The target was a colicin D immunity protein domain-containing protein from Snodgrassella.

Target sequence: MLKDNEEITISGENLIDALSIIEFFLISFKNITRYYYDNVYPDIDRVGYEKEIARFIDNKHLIQELARLRAILSENFNDELGIDDMDDIERAMEKIKYWEKPGD

Starting minibinder sequence: SELERAGRRSSSTKIWKIAYELFKRVAEEELEPEDYEAAAEELLAEAGLSPRQRALGRVILRFSIAEMKRQAAIDRARQ

Here is the predicted structure of the unmutated complex.
């Protein structure tokens, strides 16, 4: 890891912007779960829950907002490539096991 | 190919910054889906990438464009 990247300074304003994205999705997902699992008698409305989650992801642009979150958090990293042709973030992310197909 | 497998994984921060700039441009300029590729090529051309990063950037932005087109179709259907 480059010395520059051992400690990263981020403005409070940018950090609050990042936290706002997290908070919106975290609380919204909890609310959707609560609505369909805690408030439906005699049975949990699993079909409604599944539809609402998919609709929420699409309508609130979750994928694009996660990309914005990553951009905010990575903005102040030094992105110089090492001899392995990777920057520090790319190298750190190699350990992540992504979902790539059904069964993952 | 190795590039396509790499494109399903993480990339350099330079490429993620370019992908985010494309997203912002599409939204702020209200670009139509047929214009996404041209905007992506402009951003890649400006970025000063290594040859590997340029090749990976094209793969990553192709995926980003596909997702933005999917989202645009969903948004249009909601009207």
């Amino acid at each position: 890891m480059l010395k520059d990247n051992e400690e990263i300074t981020i403005s409070g304003e940018n950090l609050i912007d990042a936290l706002s994205i997290i908070e919106f999705f975290l609380i919204s997902f909890k609310n959707i779960t609560r609505y369909y699992y805690d408030n439906v008698y005699p049975d949990i409305d699993r079909v409604g829950y599944e539809k609402e989650i998919a609709r929420f992801i699409d309508n609130k642009h979750l994928i694009q907002e996660l990309a914005r979150l990553r951009a905010i958090l990575s903005e102040n990293f030094n992105d110089e490539l090492g001899i392995d042709d990777m920057d520090d973030i790319e190298r750190a992310m190699e350990k992540i096991k992504y979902w790539e197909k059904p069964g993952d | 190919s190795e590039l396509e497998r790499a494109g399903r994984r993480s990339s350099s921060t330079k490429i993620w910054k370019i992908a985010y700039e494309l997203f912002k441009r599409v939204a702020e300029e209200e670009l139509e889906p047929e214009d996404y590729e041209a905007a992506a090529e402009e951003l890649l051309a400006e970025a000063g990438l290594s040859p590997r990063q340029r090749a990976l950037g094209r793969v990553i932005l192709r995926f980003s464009i596909a997702e933005m087109k999917r989202q645009a179709a969903i948004d249009r259907a909601r009207q």

All structures and binding effects described here were computed, not measured.

The first mutant changed the binder's lysine 17 to leucine and glutamine 71 to arginine. Lys17 had formed a salt bridge with target Asp79, while Gln71 had hydrogen-bonded to the backbone of target Asp58 and rested against target His61. With both swaps made, the binder was predicted to bind worse than the starting design. No reliable pose emerged, and neither swap could be blamed alone.

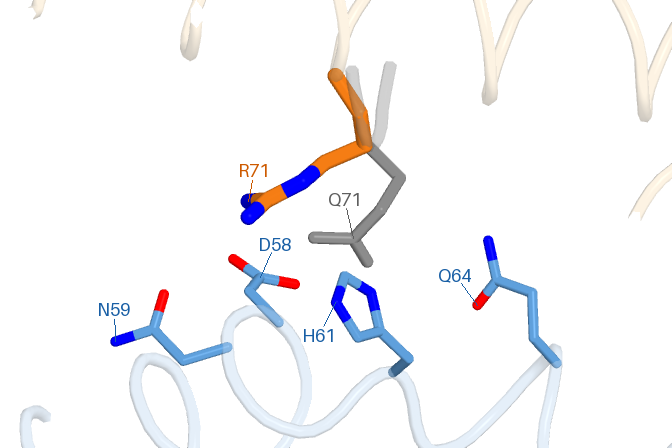
Glutamine 71 to arginine, with the old side chain gray, the new one orange, and target Asp58, Asn59, His61 and Gln64 blue. In every panel, a dashed line is a polar contact in that particular model; the text counts only contacts that most of the models share.

Arginine 52 to tyrosine was paired with aspartate 75 to asparagine, again in the starting design. Arg52 had made a salt bridge with target Asp85, and Asp75 had grazed target His61. In short, far weaker binding was predicted. The complex could not be modelled with confidence, although removing a positive charge beside an acidic loop was a plausible cause.

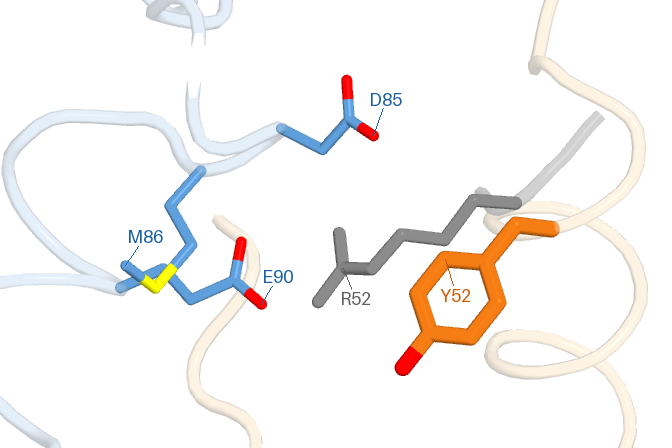
Arginine 52 to tyrosine, near target Asp85, Met86 and Glu90.

Glutamine 53 to tryptophan replaced a side chain lying against target Leu81. This mutant's predicted binding was far weaker than that of the starting design. Its placement was uncertain; the bulky indole may not have fitted beside the target's loop.

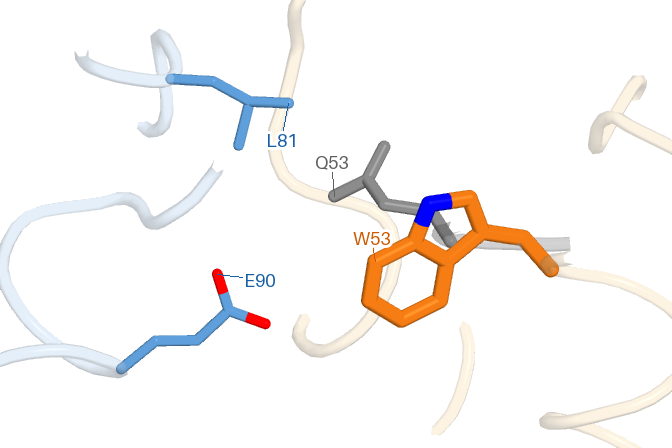
Glutamine 53 to tryptophan, near target Leu81 and Glu90.

Glutamate 67 to leucine altered a residue packed against target Ile63. With this swap, the binder was expected to bind worse. Leucine might have seemed a natural partner for isoleucine, but no dependable pose resulted.

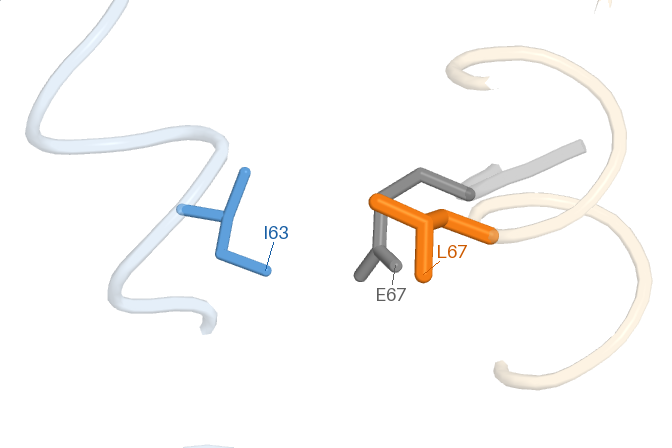
Glutamate 67 to leucine, beside target Ile63.

Glutamate 67 to alanine shortened the same neighbour of target Ile63. The computed verdict was weaker binding. Again the pose was unresolved. Since both nonpolar replacements fell short, glutamate's charge or polarity probably mattered.

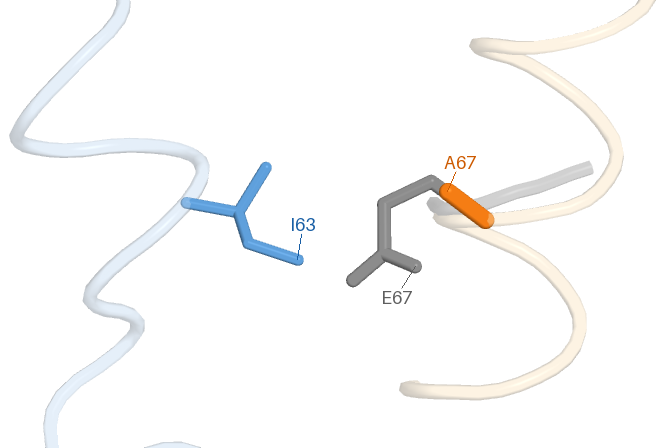
Glutamate 67 to alanine, beside target Ile63.

The binder's lysine 17 to tyrosine and arginine 70 to asparagine replaced the salt-bridge partners of target Asp79 and Asp58, respectively. For this mutant, modelled binding fell far below that of the starting design. No trustworthy pose was found, but giving up two charges that complemented the target may have been costly.

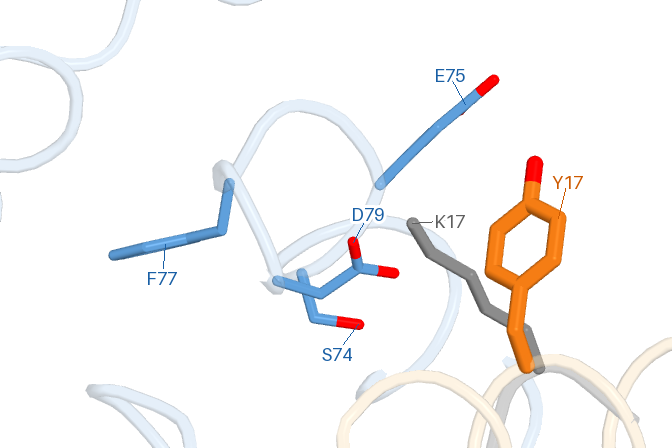
Lysine 17 to tyrosine, laid onto the earlier design's pose, with target Ser74, Glu75, Phe77 and Asp79.

Serine 10 to isoleucine changed a loop residue that had brushed target Arg70, Met93 and Tyr98. Once it was made, the binder was predicted to bind worse. The new contacts remained uncertain; a branched side chain perhaps suited the loop poorly.

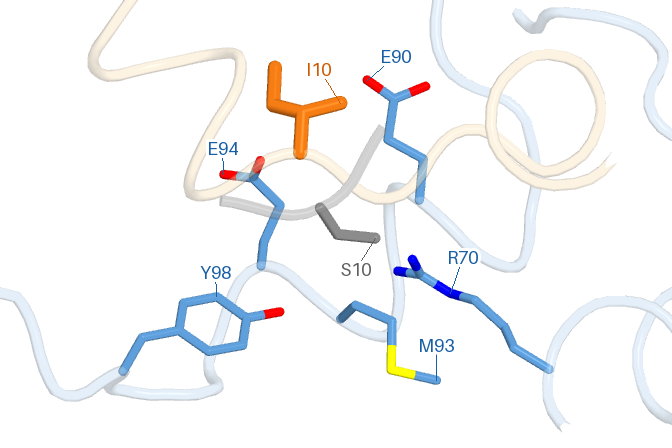
Serine 10 to isoleucine, near target Arg70, Met93 and Tyr98.

Arginine 8 to lysine altered the salt-bridge partner of target Glu100. In brief, little change in binding was expected, and the swap was not kept. Lys8 only skimmed target Tyr98 and Asp104, and binder Lys14 lost its bridge to target Asp79, suggesting that neither ion pair was essential.

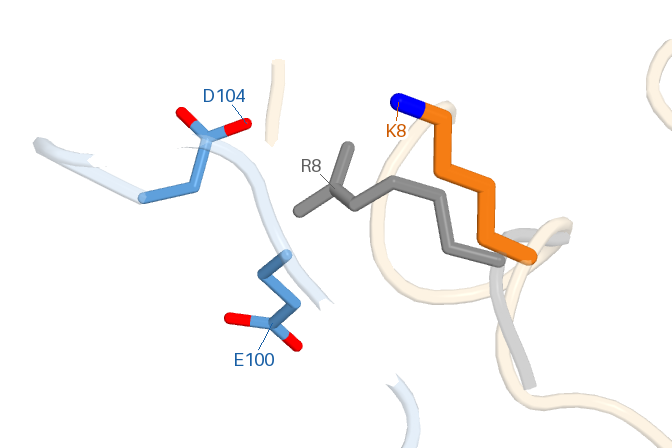
Arginine 8 to lysine, with target Glu100 and Asp104.

Phenylalanine 23 to glutamine replaced a ring resting on target Gln64. This mutant's predicted binding was stronger than that of the starting design, and it became the best design so far. Gln23 kept the packing and added a hydrogen bond to the backbone of target Gln64, while binder Trp16 gained contact with target Met93. An amide probably suited this polar spot because it could both pack and bond.

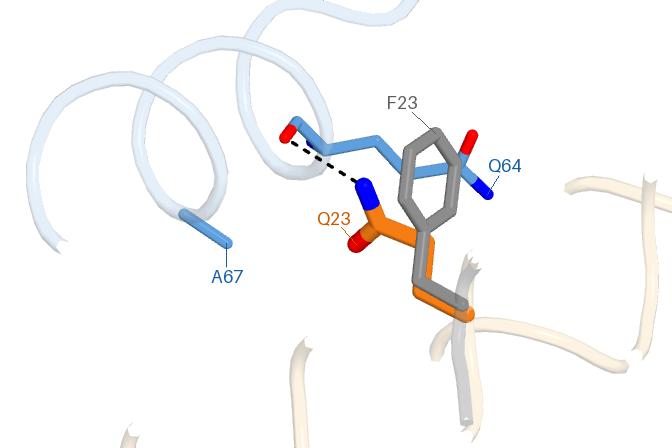
Phenylalanine 23 to glutamine, with target Gln64 and Ala67.

On that background, tryptophan 16 to tyrosine accompanied arginine 52 to asparagine. Trp16 had lain against target Arg70, Ser74, Ile89 and Met93. Arg52 had formed salt bridges with target Asp85 and Glu90, also packing on the former and bonding to its backbone. With both swaps, the binder was predicted to bind about equally well, and neither was retained. Tyr16 kept only target Arg70, and Asn52 hydrogen-bonded to target Asp85. New packing by binder Thr13 on target Asp79, and binder Tyr20 on target Ala67, may have compensated.

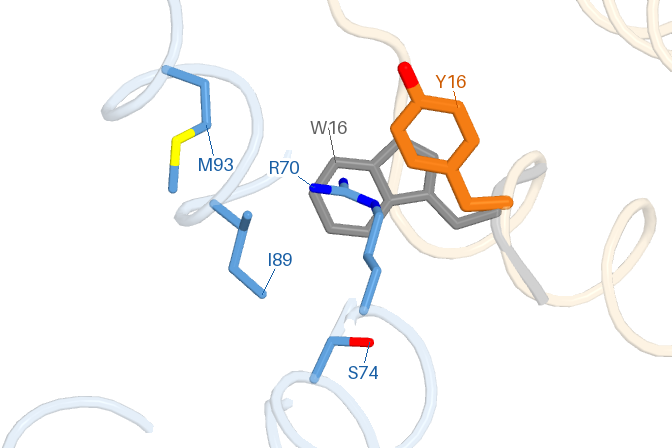
Tryptophan 16 to tyrosine, with target Arg70, Ser74, Ile89 and Met93.

Glutamine 23 to tyrosine and aspartate 75 to glutamate changed residues hydrogen-bonded to the target's Gln64 backbone and His61, respectively. The short version was a prediction of far weaker binding. Tyr23 still packed on target Gln64, but both hydrogen bonds disappeared, as did the packing of binder Arg78 on target Asn59. Either swap could have been responsible.

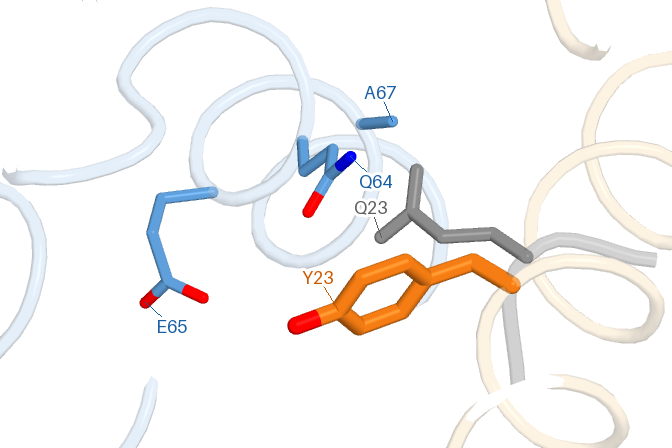
Glutamine 23 to tyrosine, with target Gln64, Glu65 and Ala67.

Arginine 52 to lysine varied the residue spanning target Asp85 and Glu90. Here, computed binding was weaker than that of the best design so far. Lys52 retained only the salt bridge to target Asp85. Arginine's broad guanidinium group probably offered more than charge, although the earlier asparagine double mutant suggested that its loss could be offset.

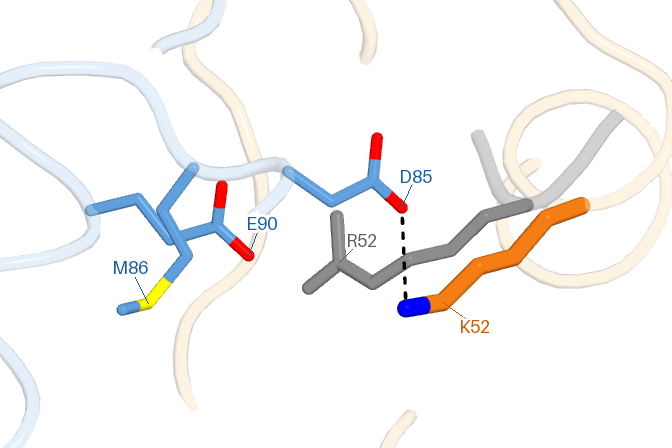
Arginine 52 to lysine, with target Asp85, Met86 and Glu90.

Lysine 17 to arginine exchanged the cation paired with target Asp79. Given this swap, the binder was expected to bind worse. Arg17 kept the bridge and added hydrogen bonds to the backbone of target Ser74, Glu75 and Phe77, so the contacts did not explain the decline.

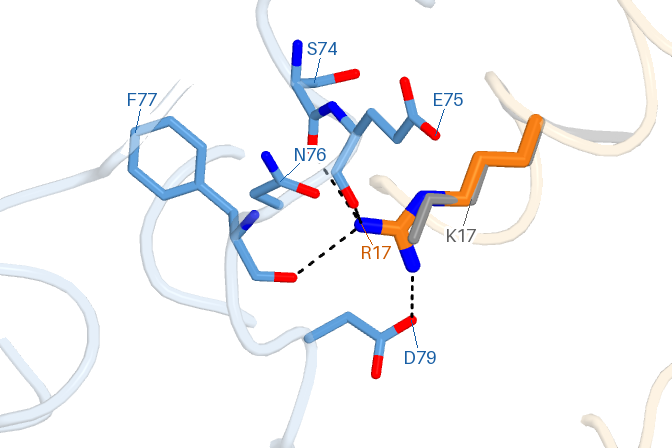
Lysine 17 to arginine, with target Ser74, Glu75, Phe77 and Asp79.

Isoleucine 60 to phenylalanine changed a residue with no lasting target contact. The prediction, in short, was better binding, and the swap was carried forward. Phe60 merely grazed target Arg70, and binder Arg52 lost its salt bridge to target Asp85. These contacts left the gain unexplained, though the ring may have filled space more effectively.

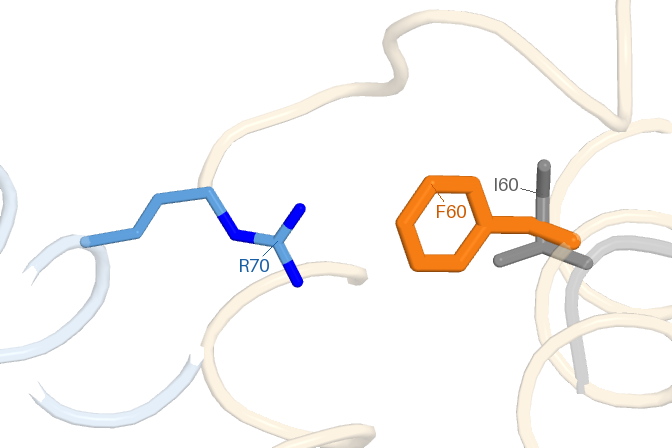
Isoleucine 60 to phenylalanine, near target Arg70.

Leucine 56 to tyrosine came with isoleucine 74 to arginine. Leu56 had lightly touched target Glu90, and Ile74 had packed against target Asp58. This mutant's modelled binding exceeded that of the best design so far, and both swaps were kept. Tyr56 made no steady contact, whereas Arg74 preserved the packing and took over the salt bridge to target Asp58 from binder Arg70. That arrangement may have helped, but neither swap was tested alone.

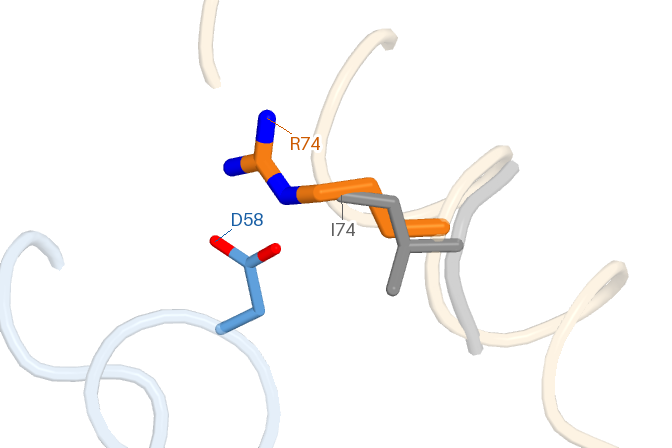
Isoleucine 74 to arginine, beside target Asp58.

Tyrosine 20 to histidine was combined with arginine 52 to leucine. Tyr20 had rested on target Arg68 and Ala71, while Arg52 had held target Asp85 and Glu90. With these swaps, the binder was predicted to bind far worse. His20 kept both neighbours, but Leu52 had no stable partner, and binder Arg9 and Thr13 lost packing contacts. Those losses probably outweighed new contacts with target Asp79, though the swaps' effects could not be separated.

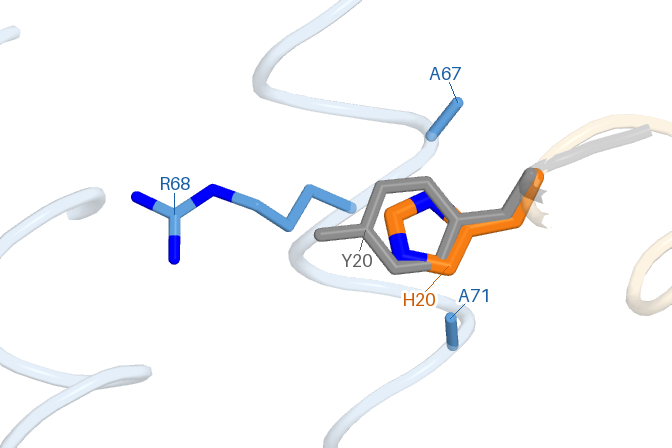
Tyrosine 20 to histidine, with target Ala67, Arg68 and Ala71.

Lysine 14 to leucine replaced a side chain lying against target Asp79. Put briefly, much weaker binding was expected. No convincing pose emerged. Even without a salt bridge, lysine may have suited this acidic neighbourhood better than a hydrocarbon did.

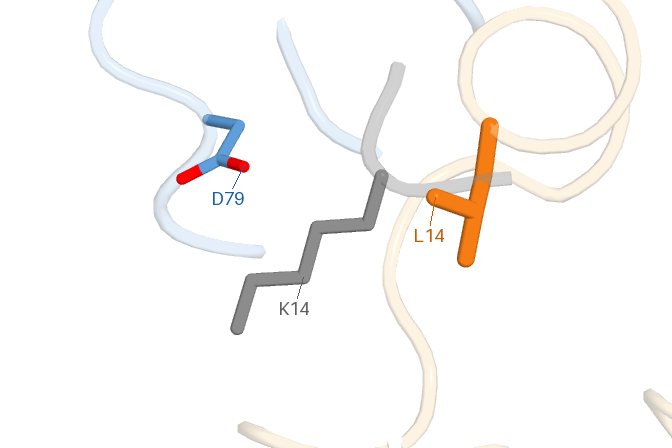
Lysine 14 to leucine, beside target Asp79.

Phenylalanine 60 to glutamate changed the ring that grazed target Arg70. This mutant's predicted binding lay far below that of the best design so far. Glu60 formed a salt bridge with that arginine, but binder Thr13 lost packing on target Asp87, and binder Ser50 lost its hydrogen bond to target Asp85. Stripping water from a carboxylate at a formerly hydrophobic position perhaps cost more than the bridge returned.

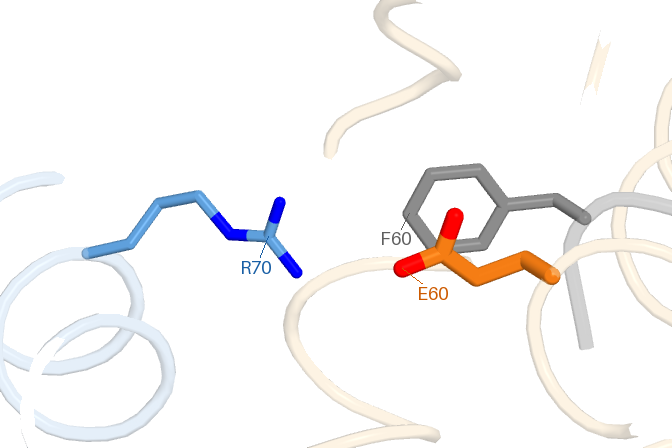
Phenylalanine 60 to glutamate, near target Arg70.

Arginine 78 to proline replaced a residue that had packed against and hydrogen-bonded to target Asn59. With this swap, the binder was expected to bind about as well as before, and it was not adopted. Pro78 made no persistent contact. So near the chain's end, both the lost bond and any helix disruption probably mattered little.

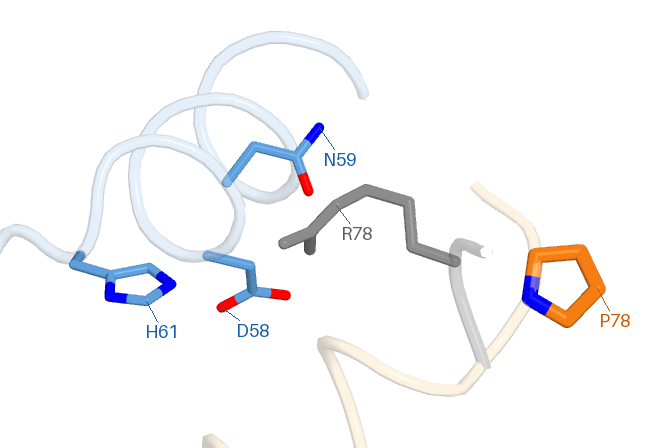
Arginine 78 to proline, with target Asp58, Asn59 and His61.

The best design overall combined phenylalanine 23 to glutamine, leucine 56 to tyrosine, isoleucine 60 to phenylalanine and isoleucine 74 to arginine. Its interface was modelled with confidence, and its predicted binding was far better than that of the start.

Final sequence: SELERAGRRSSSTKIWKIAYELQKRVAEEELEPEDYEAAAEELLAEAGLSPRQRAYGRVFLRFSIAEMKRQAARDRARQ

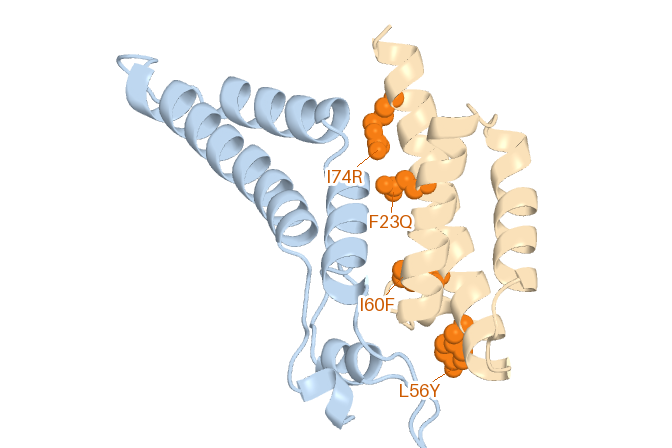
The final complex, with the target pale blue, the binder pale orange, and side chains differing from the start as orange spheres.

The predictions favored a binder that met the target's acidic residues with particular cations: Lys14 and Lys17 near target Asp79, Arg52 at target Asp85 and Glu90, and Arg74, introduced together with Tyr56, at target Asp58. They also favored a hydrogen-bonding glutamine at binder position 23, phenylalanine at 60, and retention of Ser10, Gln53 and Glu67. In the final model, binder Trp16 and Tyr20 supplied aromatic packing, Thr13 bonded to target Asp87, and Gln71 and Asp75 bonded to target His61. Binder positions 8 and 78 tolerated the swaps tried.

The predictions disfavored nonpolar replacements at binder positions 10, 14 and 67, a bulky ring at 53 and an acid at 60. Even exchanging lysine and arginine at 17 or 52 lowered predicted binding, so neither a conserved charge nor an added contact guaranteed a better design.